Side-chain changes in a minibinder against a toxin-activating lysine-acyltransferase

The starting design is a 77-residue minibinder: DDFMSFDDLKKFVKNAPKLTAEDLDDLLIILMRLYYQNPDDEEKFEEVLSLILYRIKEEIIEEFGLPDNPNVIILKD

Its target is a toxin-activating lysine-acyltransferase from Phascolarctobacterium, or possibly one domain of it: MAIANKQYVLAMSEKGTPLFYMAWANFDAAAESDYLTRYNLALTPQNWNCGDRPWVLFVVSPLGGRLQECSNWCRKNLFKDEPEVRFLYHEGKKRGKRVLCKRGTNITAAASLKWHLANPPLVEAPMQLEKDVAALLRS

Modelled complex:
């Protein structure tokens, strides 16, 4: 559904070699809860674009070569106005165990925190905020 | 939980004559699940990932074309 919904980014070399692929869903609270409990089984056609909670589902770059460059492009262009984009941690022993939260480049830490507190997951999930957003929560 | 391996998935991707957009999403789901179950087998993961990404590229070109597609970025060396 990502390709049909135009909820993806593909980066290629000038010779046509795929170097980066990212896809996201727009969940409502129920679809998010289903994803947090059933993971990839929750990715039904109706769940891909049913709400206002963006979740990055696939962020891949063969051999890791252009991952950071293209991820920055996505944050500056696709998600710049999103109060919070959520995704599962994908590295090391903690893969799939934490939800990372990142804000768009046009969004202040305070605005992001306000949205975060207004849009809690319906199920228990370990959430990791950006450092500057988390600092506001403690103040 | 299933017995499908990276090698099984690789064989399927190489031999499948036509894959829809839904098929490609499902294949990425399966690949990521295998990677979570076998996180140390990075070489096989990368091999299958590359094959799936080439099939995704084929689908995007077929459906939307390349010129002026805002979802496709051309990276310079």

The binder's second and third helices lie across a largely nonpolar target surface that includes I3, L10, P18, Y21, F58 and V60. Near the binder's C-terminus, a short strand pairs with the backbone of target L10 and M12. All structures and outcomes here come from computation, not from an assay. Each round alters the best design so far, called the parent.

1. The changes are Y to H at position 36 and I to F at position 60. Binder Y36 hydrogen-bonds to target H90 and leans on R95, while binder I60 nestles among target I3, Y8 and L10. Predicted affinity falls sharply, and the parent stays. H36 has no steady partner, and F60 keeps only target I3. Either loss of contact could be responsible.

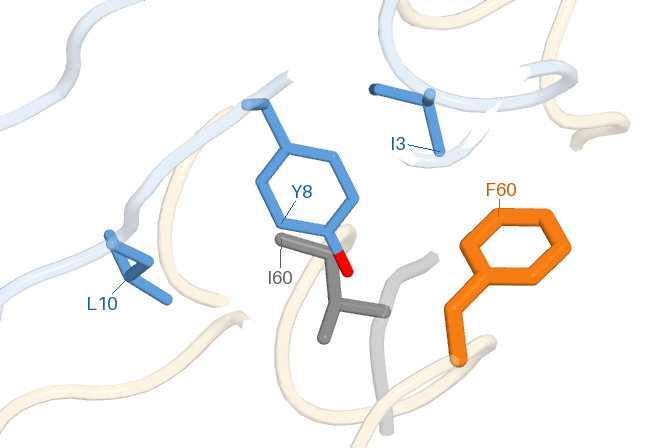
I to F at position 60 beside target I3, Y8 and L10, with the old side chain gray, the new one orange and target residues blue. Here and below, any dashes link polar atoms that lie close in one sampled model; the description keeps to bonds found in a majority of the models.

2. This round pairs I to L at position 60 with N to Q at position 71. I60 meets target I3, Y8 and L10, and the loop residue N71 hydrogen-bonds to the backbone of target K6, Y8 and L10. Predicted binding is reduced, so neither is kept. L60 only grazes target I3, and Q71 loses the bond to target Y8. Side-chain shape may matter at both sites.

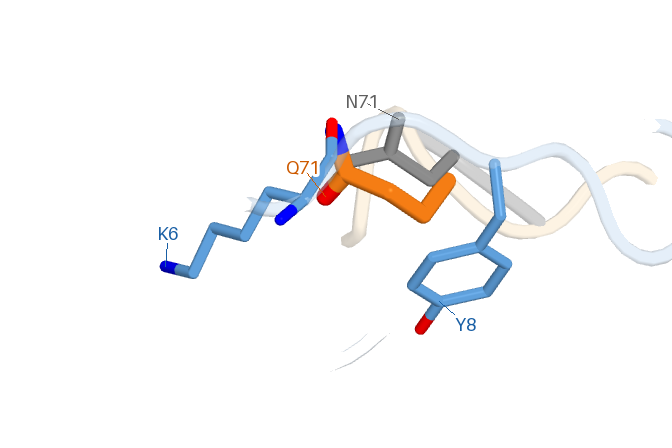
N to Q at position 71, with target K6 and Y8.

3. Next come I to N at position 56 and K to Y at position 76. I56, in the third helix, rests against target I3 and Y21, while K76, in the tail, skims target E14 and R66. The pair brings a large predicted loss and is dropped. The binder cannot be placed reliably, so its new contacts are unknown. A polar amide in a nonpolar patch is one plausible cause.

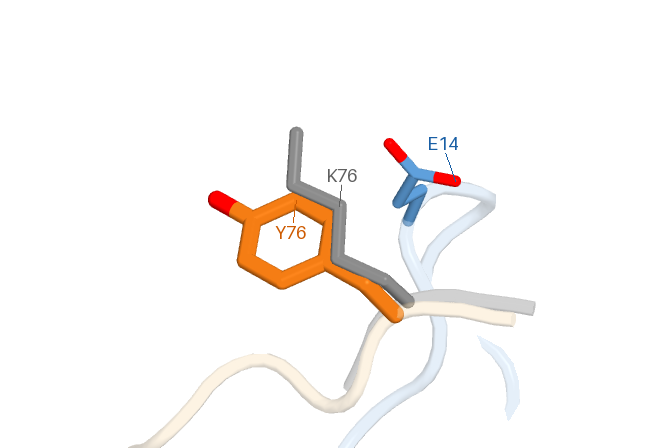
K to Y at position 76, with target E14.

4. The changes are I to F at position 74 and K to L at position 76. The strand residue I74 touches target M12 and E14, and K76 has only glancing contacts. Predicted binding is essentially unchanged, and the parent stands. F74 retains target M12, and L76 makes a backbone hydrogen bond with target R66. These positions seem to allow some variation.

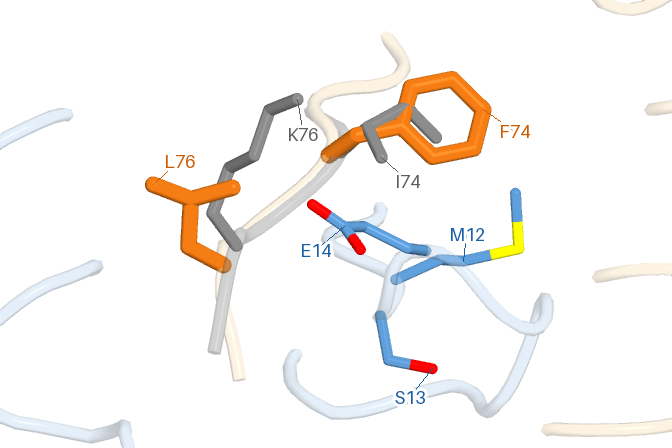
I to F at position 74 and K to L at position 76, with target M12, S13 and E14.

5. Here F to Y at position 64 accompanies I to K at position 73. F64 lies against target K6, and I73 against target V9, A11 and W73. Predicted affinity holds about level, and neither is adopted. Y64 keeps its partner, while K73 loses target V9 but preserves the strand pairing. Lysine's long hydrocarbon stem may partly stand in for isoleucine.

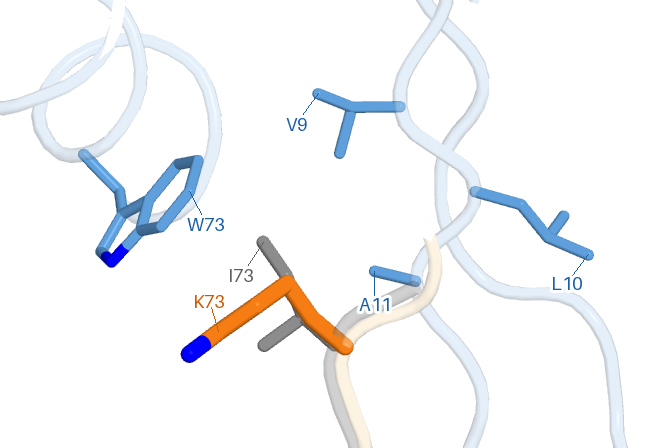
I to K at position 73, with target V9, L10, A11 and W73.

6. This round makes E to N at position 46 and I to L at position 73. E46, in the third helix, touches target P62 and L63 and hydrogen-bonds to the latter's backbone. I73 covers target V9, A11 and W73. Predicted binding is improved, and this design becomes the parent. N46 touches only target P62, and L73 keeps isoleucine's partners, so the contacts do not explain the gain.

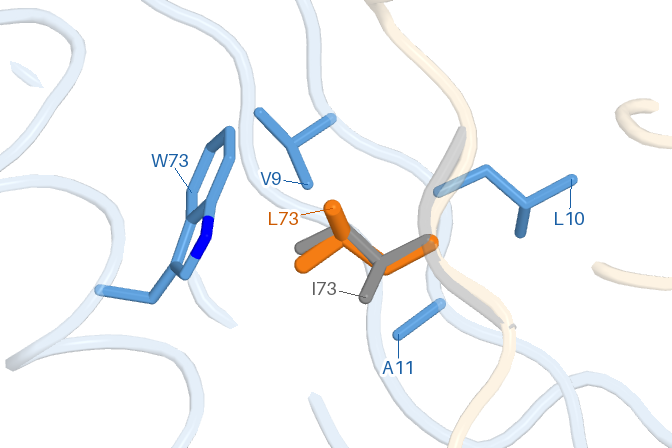
I to L at position 73, with target V9, L10, A11 and W73.

7. The second helix receives E to Q at position 22 and L to W at position 28. E22 brushes target M1 and P45, and L28 sits against target Y21 and F58. A large predicted loss follows, leaving the parent in place. Q22 stays peripheral. W28 adds target V60, but binder I29 loses target F58, suggesting that the bulky indole displaces its neighbour.

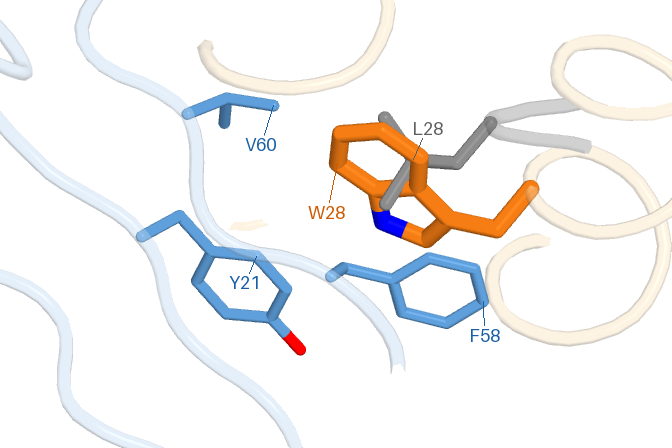
L to W at position 28, with target Y21, F58 and V60.

8. The sole change is E to M at position 63, late in the third helix, where glutamate has no lasting target contact. Predicted affinity rises, and M63 is carried forward. Methionine reaches target A4, while binder L24 and F64 gain target I3 and Y8 respectively. A flexible nonpolar chain probably extends the hydrophobic interface where a carboxylate offers little.

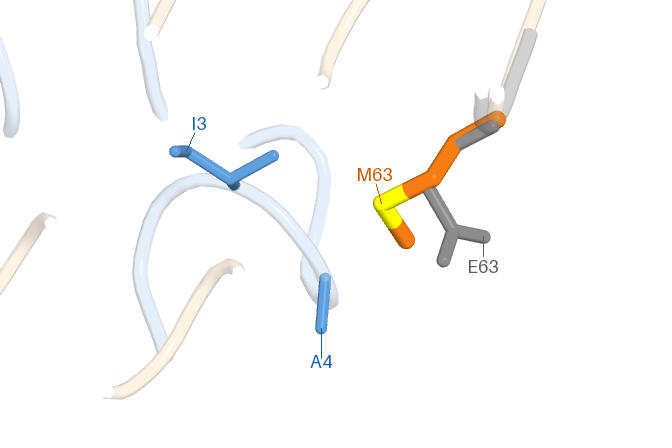
E to M at position 63, with target I3 and A4.

9. The changes are N to V at position 46 and I to W at position 60. In this parent, N46 touches target P62, and I60 touches target Y8 and L10. Predicted binding is greatly reduced, and both are discarded. V46 keeps the proline contact, but W60 merely grazes target K6. Tryptophan is probably too large for the space isoleucine fills.

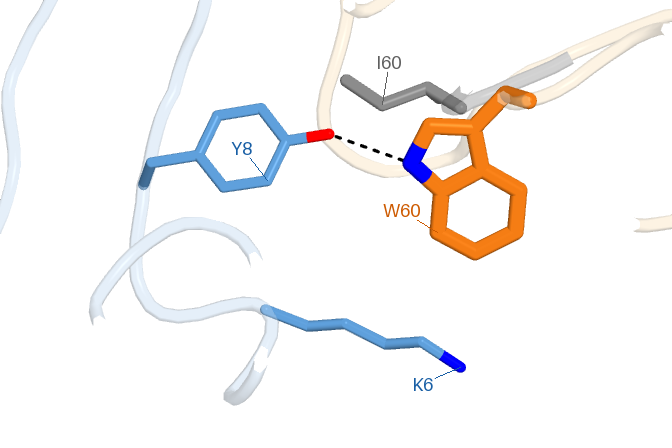
I to W at position 60, with target K6 and Y8 and the old binder laid onto the new pose.

10. This round tests I to V at position 29, a second-helix site against target N40 and F58. Predicted affinity scarcely moves, and the parent keeps isoleucine. V29 holds the same partners, although some contacts elsewhere lapse. The extra carbon of isoleucine appears to contribute little here.

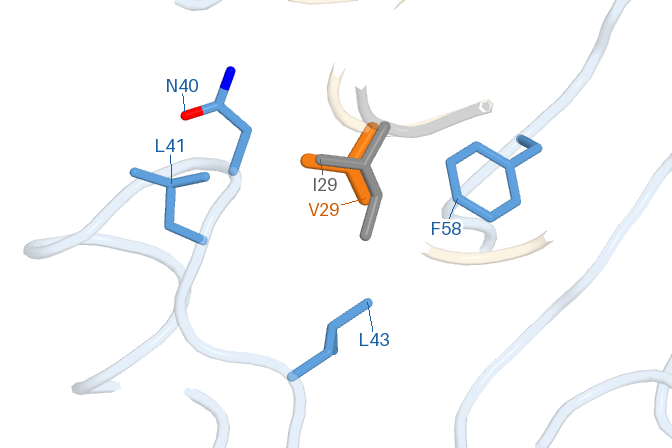
I to V at position 29, with target N40, L41, L43 and F58.

11. Next are L to H at position 28 and L to T at position 75. L28 meets target Y21 and F58, while L75 reaches from the strand to target A11, L19, R66 and C70. Predicted affinity falls steeply, and the parent is retained. H28 keeps its aromatic partners. T75 adds a backbone bond to target E14 but loses leucine's side-chain contacts. Lost packing at 75 or added polarity at 28 could account for the result.

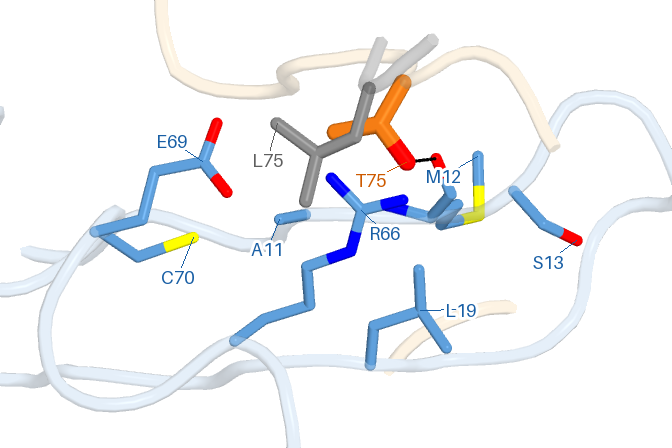
L to T at position 75, with target residues including A11, L19, R66 and C70.

12. This round combines E to Q at position 22 with Y to D at position 36. E22 has no steady partner, while Y36 hydrogen-bonds to target H90 and lies against it and target R95. The result is a predicted gain and a new parent. Q22 skims target M1, L43 and P45, and D36 forms a salt bridge with target R95. The charge pairing is an attractive explanation, though neither change is tested alone.

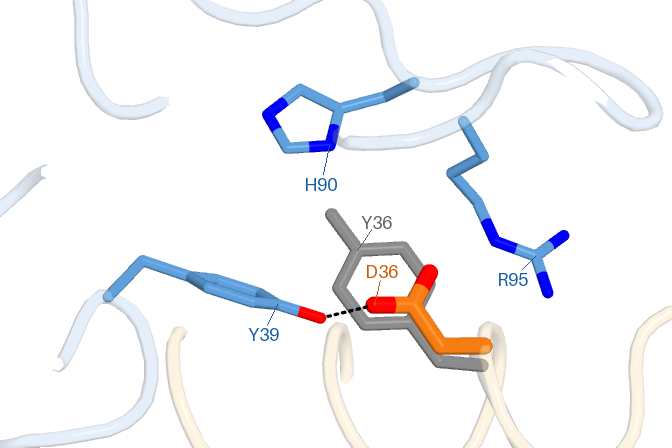
Y to D at position 36, with target Y39, H90 and R95.

13. The third helix receives Y to E at position 54 and I to F at position 60. Y54 rests on target P18, and I60 among target I3, Y8 and L10. The predicted loss is large, and neither is kept. E54 still touches the proline, whereas F60 again holds only target I3. The echo of round 1 suggests that the ring fits poorly.

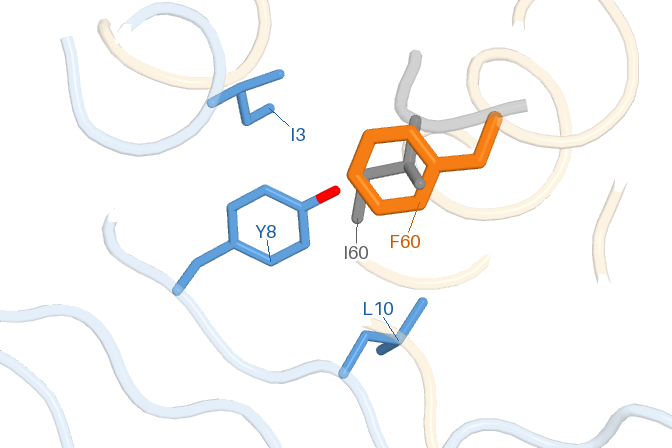
I to F at position 60, with target I3, Y8 and L10.

14. The single change is L to H at position 53, in the middle of the third helix, facing target P18, Y21, V60 and P62. Predicted binding is reduced, so leucine stays. H53 trades target Y21 for L19 and F20, and binder L28 also loses target Y21. A polar ring probably suits this oily surface less well, despite finding new neighbours.

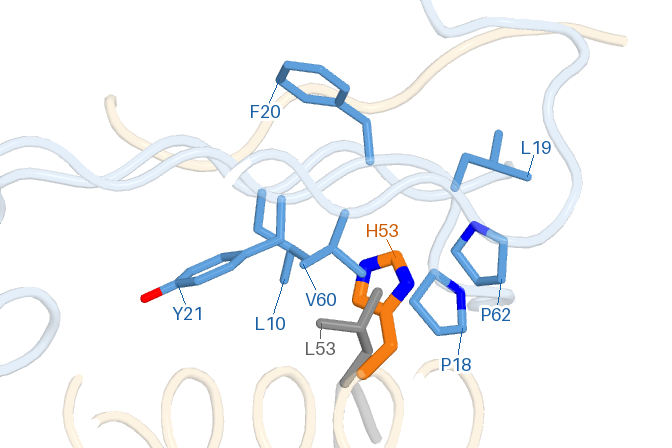
L to H at position 53, with target residues including P18, L19, F20, Y21, V60 and P62.

15. Here D to S at position 25 comes with L to Q at position 49. D25 hydrogen-bonds to the backbone of target M1 and A2 and touches target W48, while L49 covers target V60 and P62. Predicted affinity falls, and the pair is set aside. S25 touches target F58 without those bonds, and Q49 keeps only target V60. Lost hydrogen bonding and poorer nonpolar packing may both contribute.

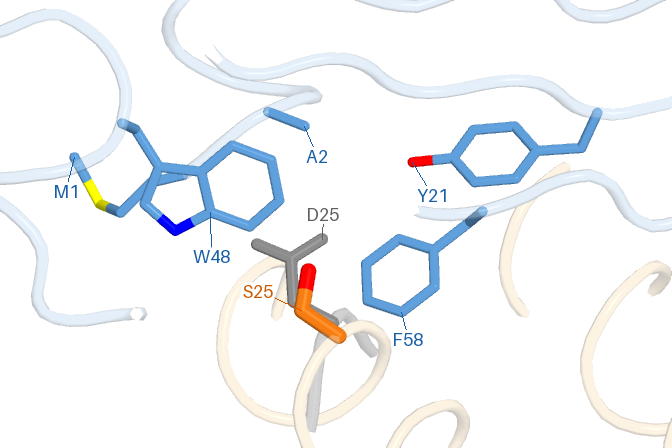
D to S at position 25, with target M1, A2, Y21, W48 and F58.

16. This round makes only I to A at position 60, where isoleucine spans target I3, Y8 and L10. Predicted binding is much reduced, and the parent stands. A60 hardly reaches target Y8. Because the change comes alone, the effect belongs to this position, probably because a methyl group leaves the hollow unfilled.

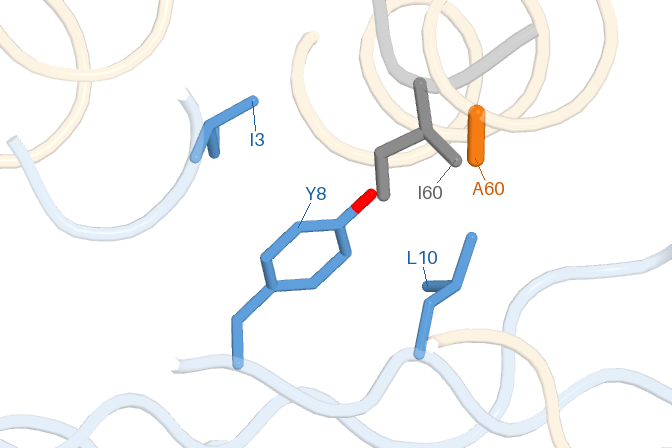
I to A at position 60, with target I3, Y8 and L10.

17. The changes are D to I at position 36 and I to H at position 60. D36 pairs with target R95, and I60 sits among target I3, Y8 and L10. Together they give a large predicted loss and are dropped. I36 just brushes target Y39, and H60 target Y8. The salt bridge and the nonpolar packing vanish together, so their likely costs cannot be separated.

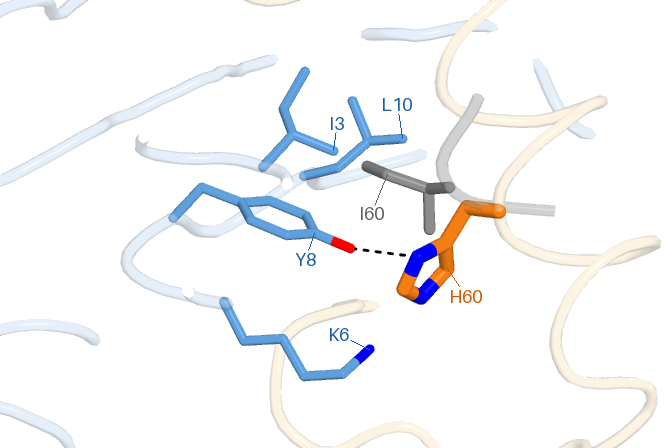
I to H at position 60, with target I3, K6, Y8 and L10.

18. The second helix receives L to Q at position 24 and D to E at position 26. L24 lightly touches target I3, and D26 grazes target A42. Predicted affinity falls, and the parent remains. Q24 still skims target I3, and E26 has no steady partner. Such faint contacts leave the loss unexplained.

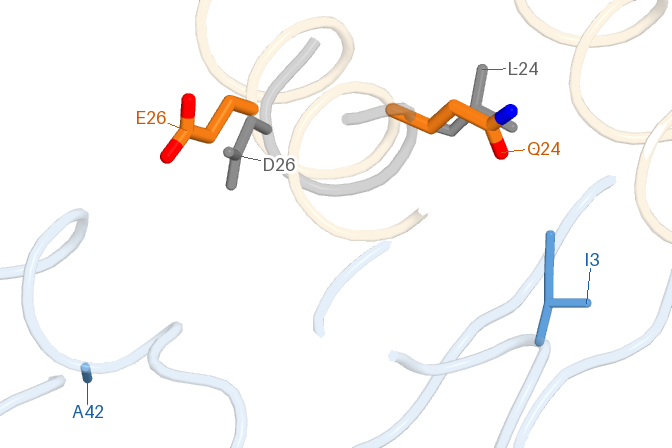
L to Q at position 24 and D to E at position 26, with target I3 and A42.

The best design comes from round 12. It carries Q22, D36, N46, M63 and L73, and its predicted binding is greatly improved over the start: DDFMSFDDLKKFVKNAPKLTAQDLDDLLIILMRLYDQNPDDEEKFNEVLSLILYRIKEEIIEMFGLPDNPNVLILKD

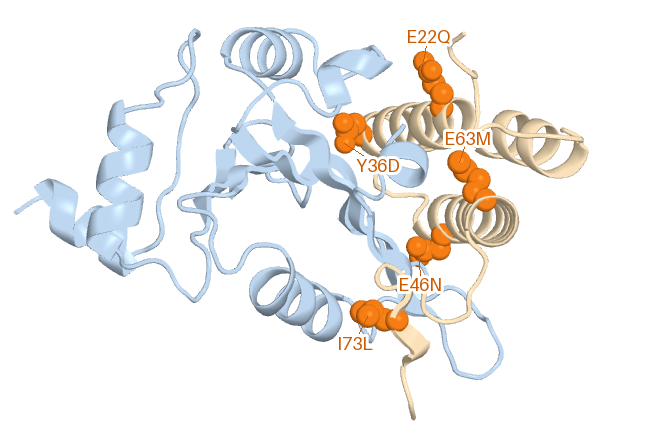
The final complex, with the target pale blue, the binder pale orange and the side chains that differ from the start as orange spheres.

Against this target, the predictions favor a closely fitted aliphatic face on the binder's helices. Position 60 prefers isoleucine against target I3, Y8 and L10: alanine alone brings a large predicted loss, and every design with leucine or a ring there also fares worse. Position 53 prefers leucine to histidine. L28, L49 and I56 look worth keeping, though that evidence comes from paired changes, and position 29 accepts isoleucine or valine. At the rim, methionine at 63 is favored over glutamate beside target A4.

Around this face, the predictions favor polar groups with specific partners, again judging from paired changes: D25 at the target's N-terminal backbone, D36 beside target R95, and N71 along the backbone of target K6 and Y8. The binder's strand should keep its pairing with target L10 and M12, probably with leucine at 75, while 73 and 74 are more permissive. The changes to avoid are bulky rings at 28 and 60, a tiny side chain at 60, and polar groups in the middle of the nonpolar face.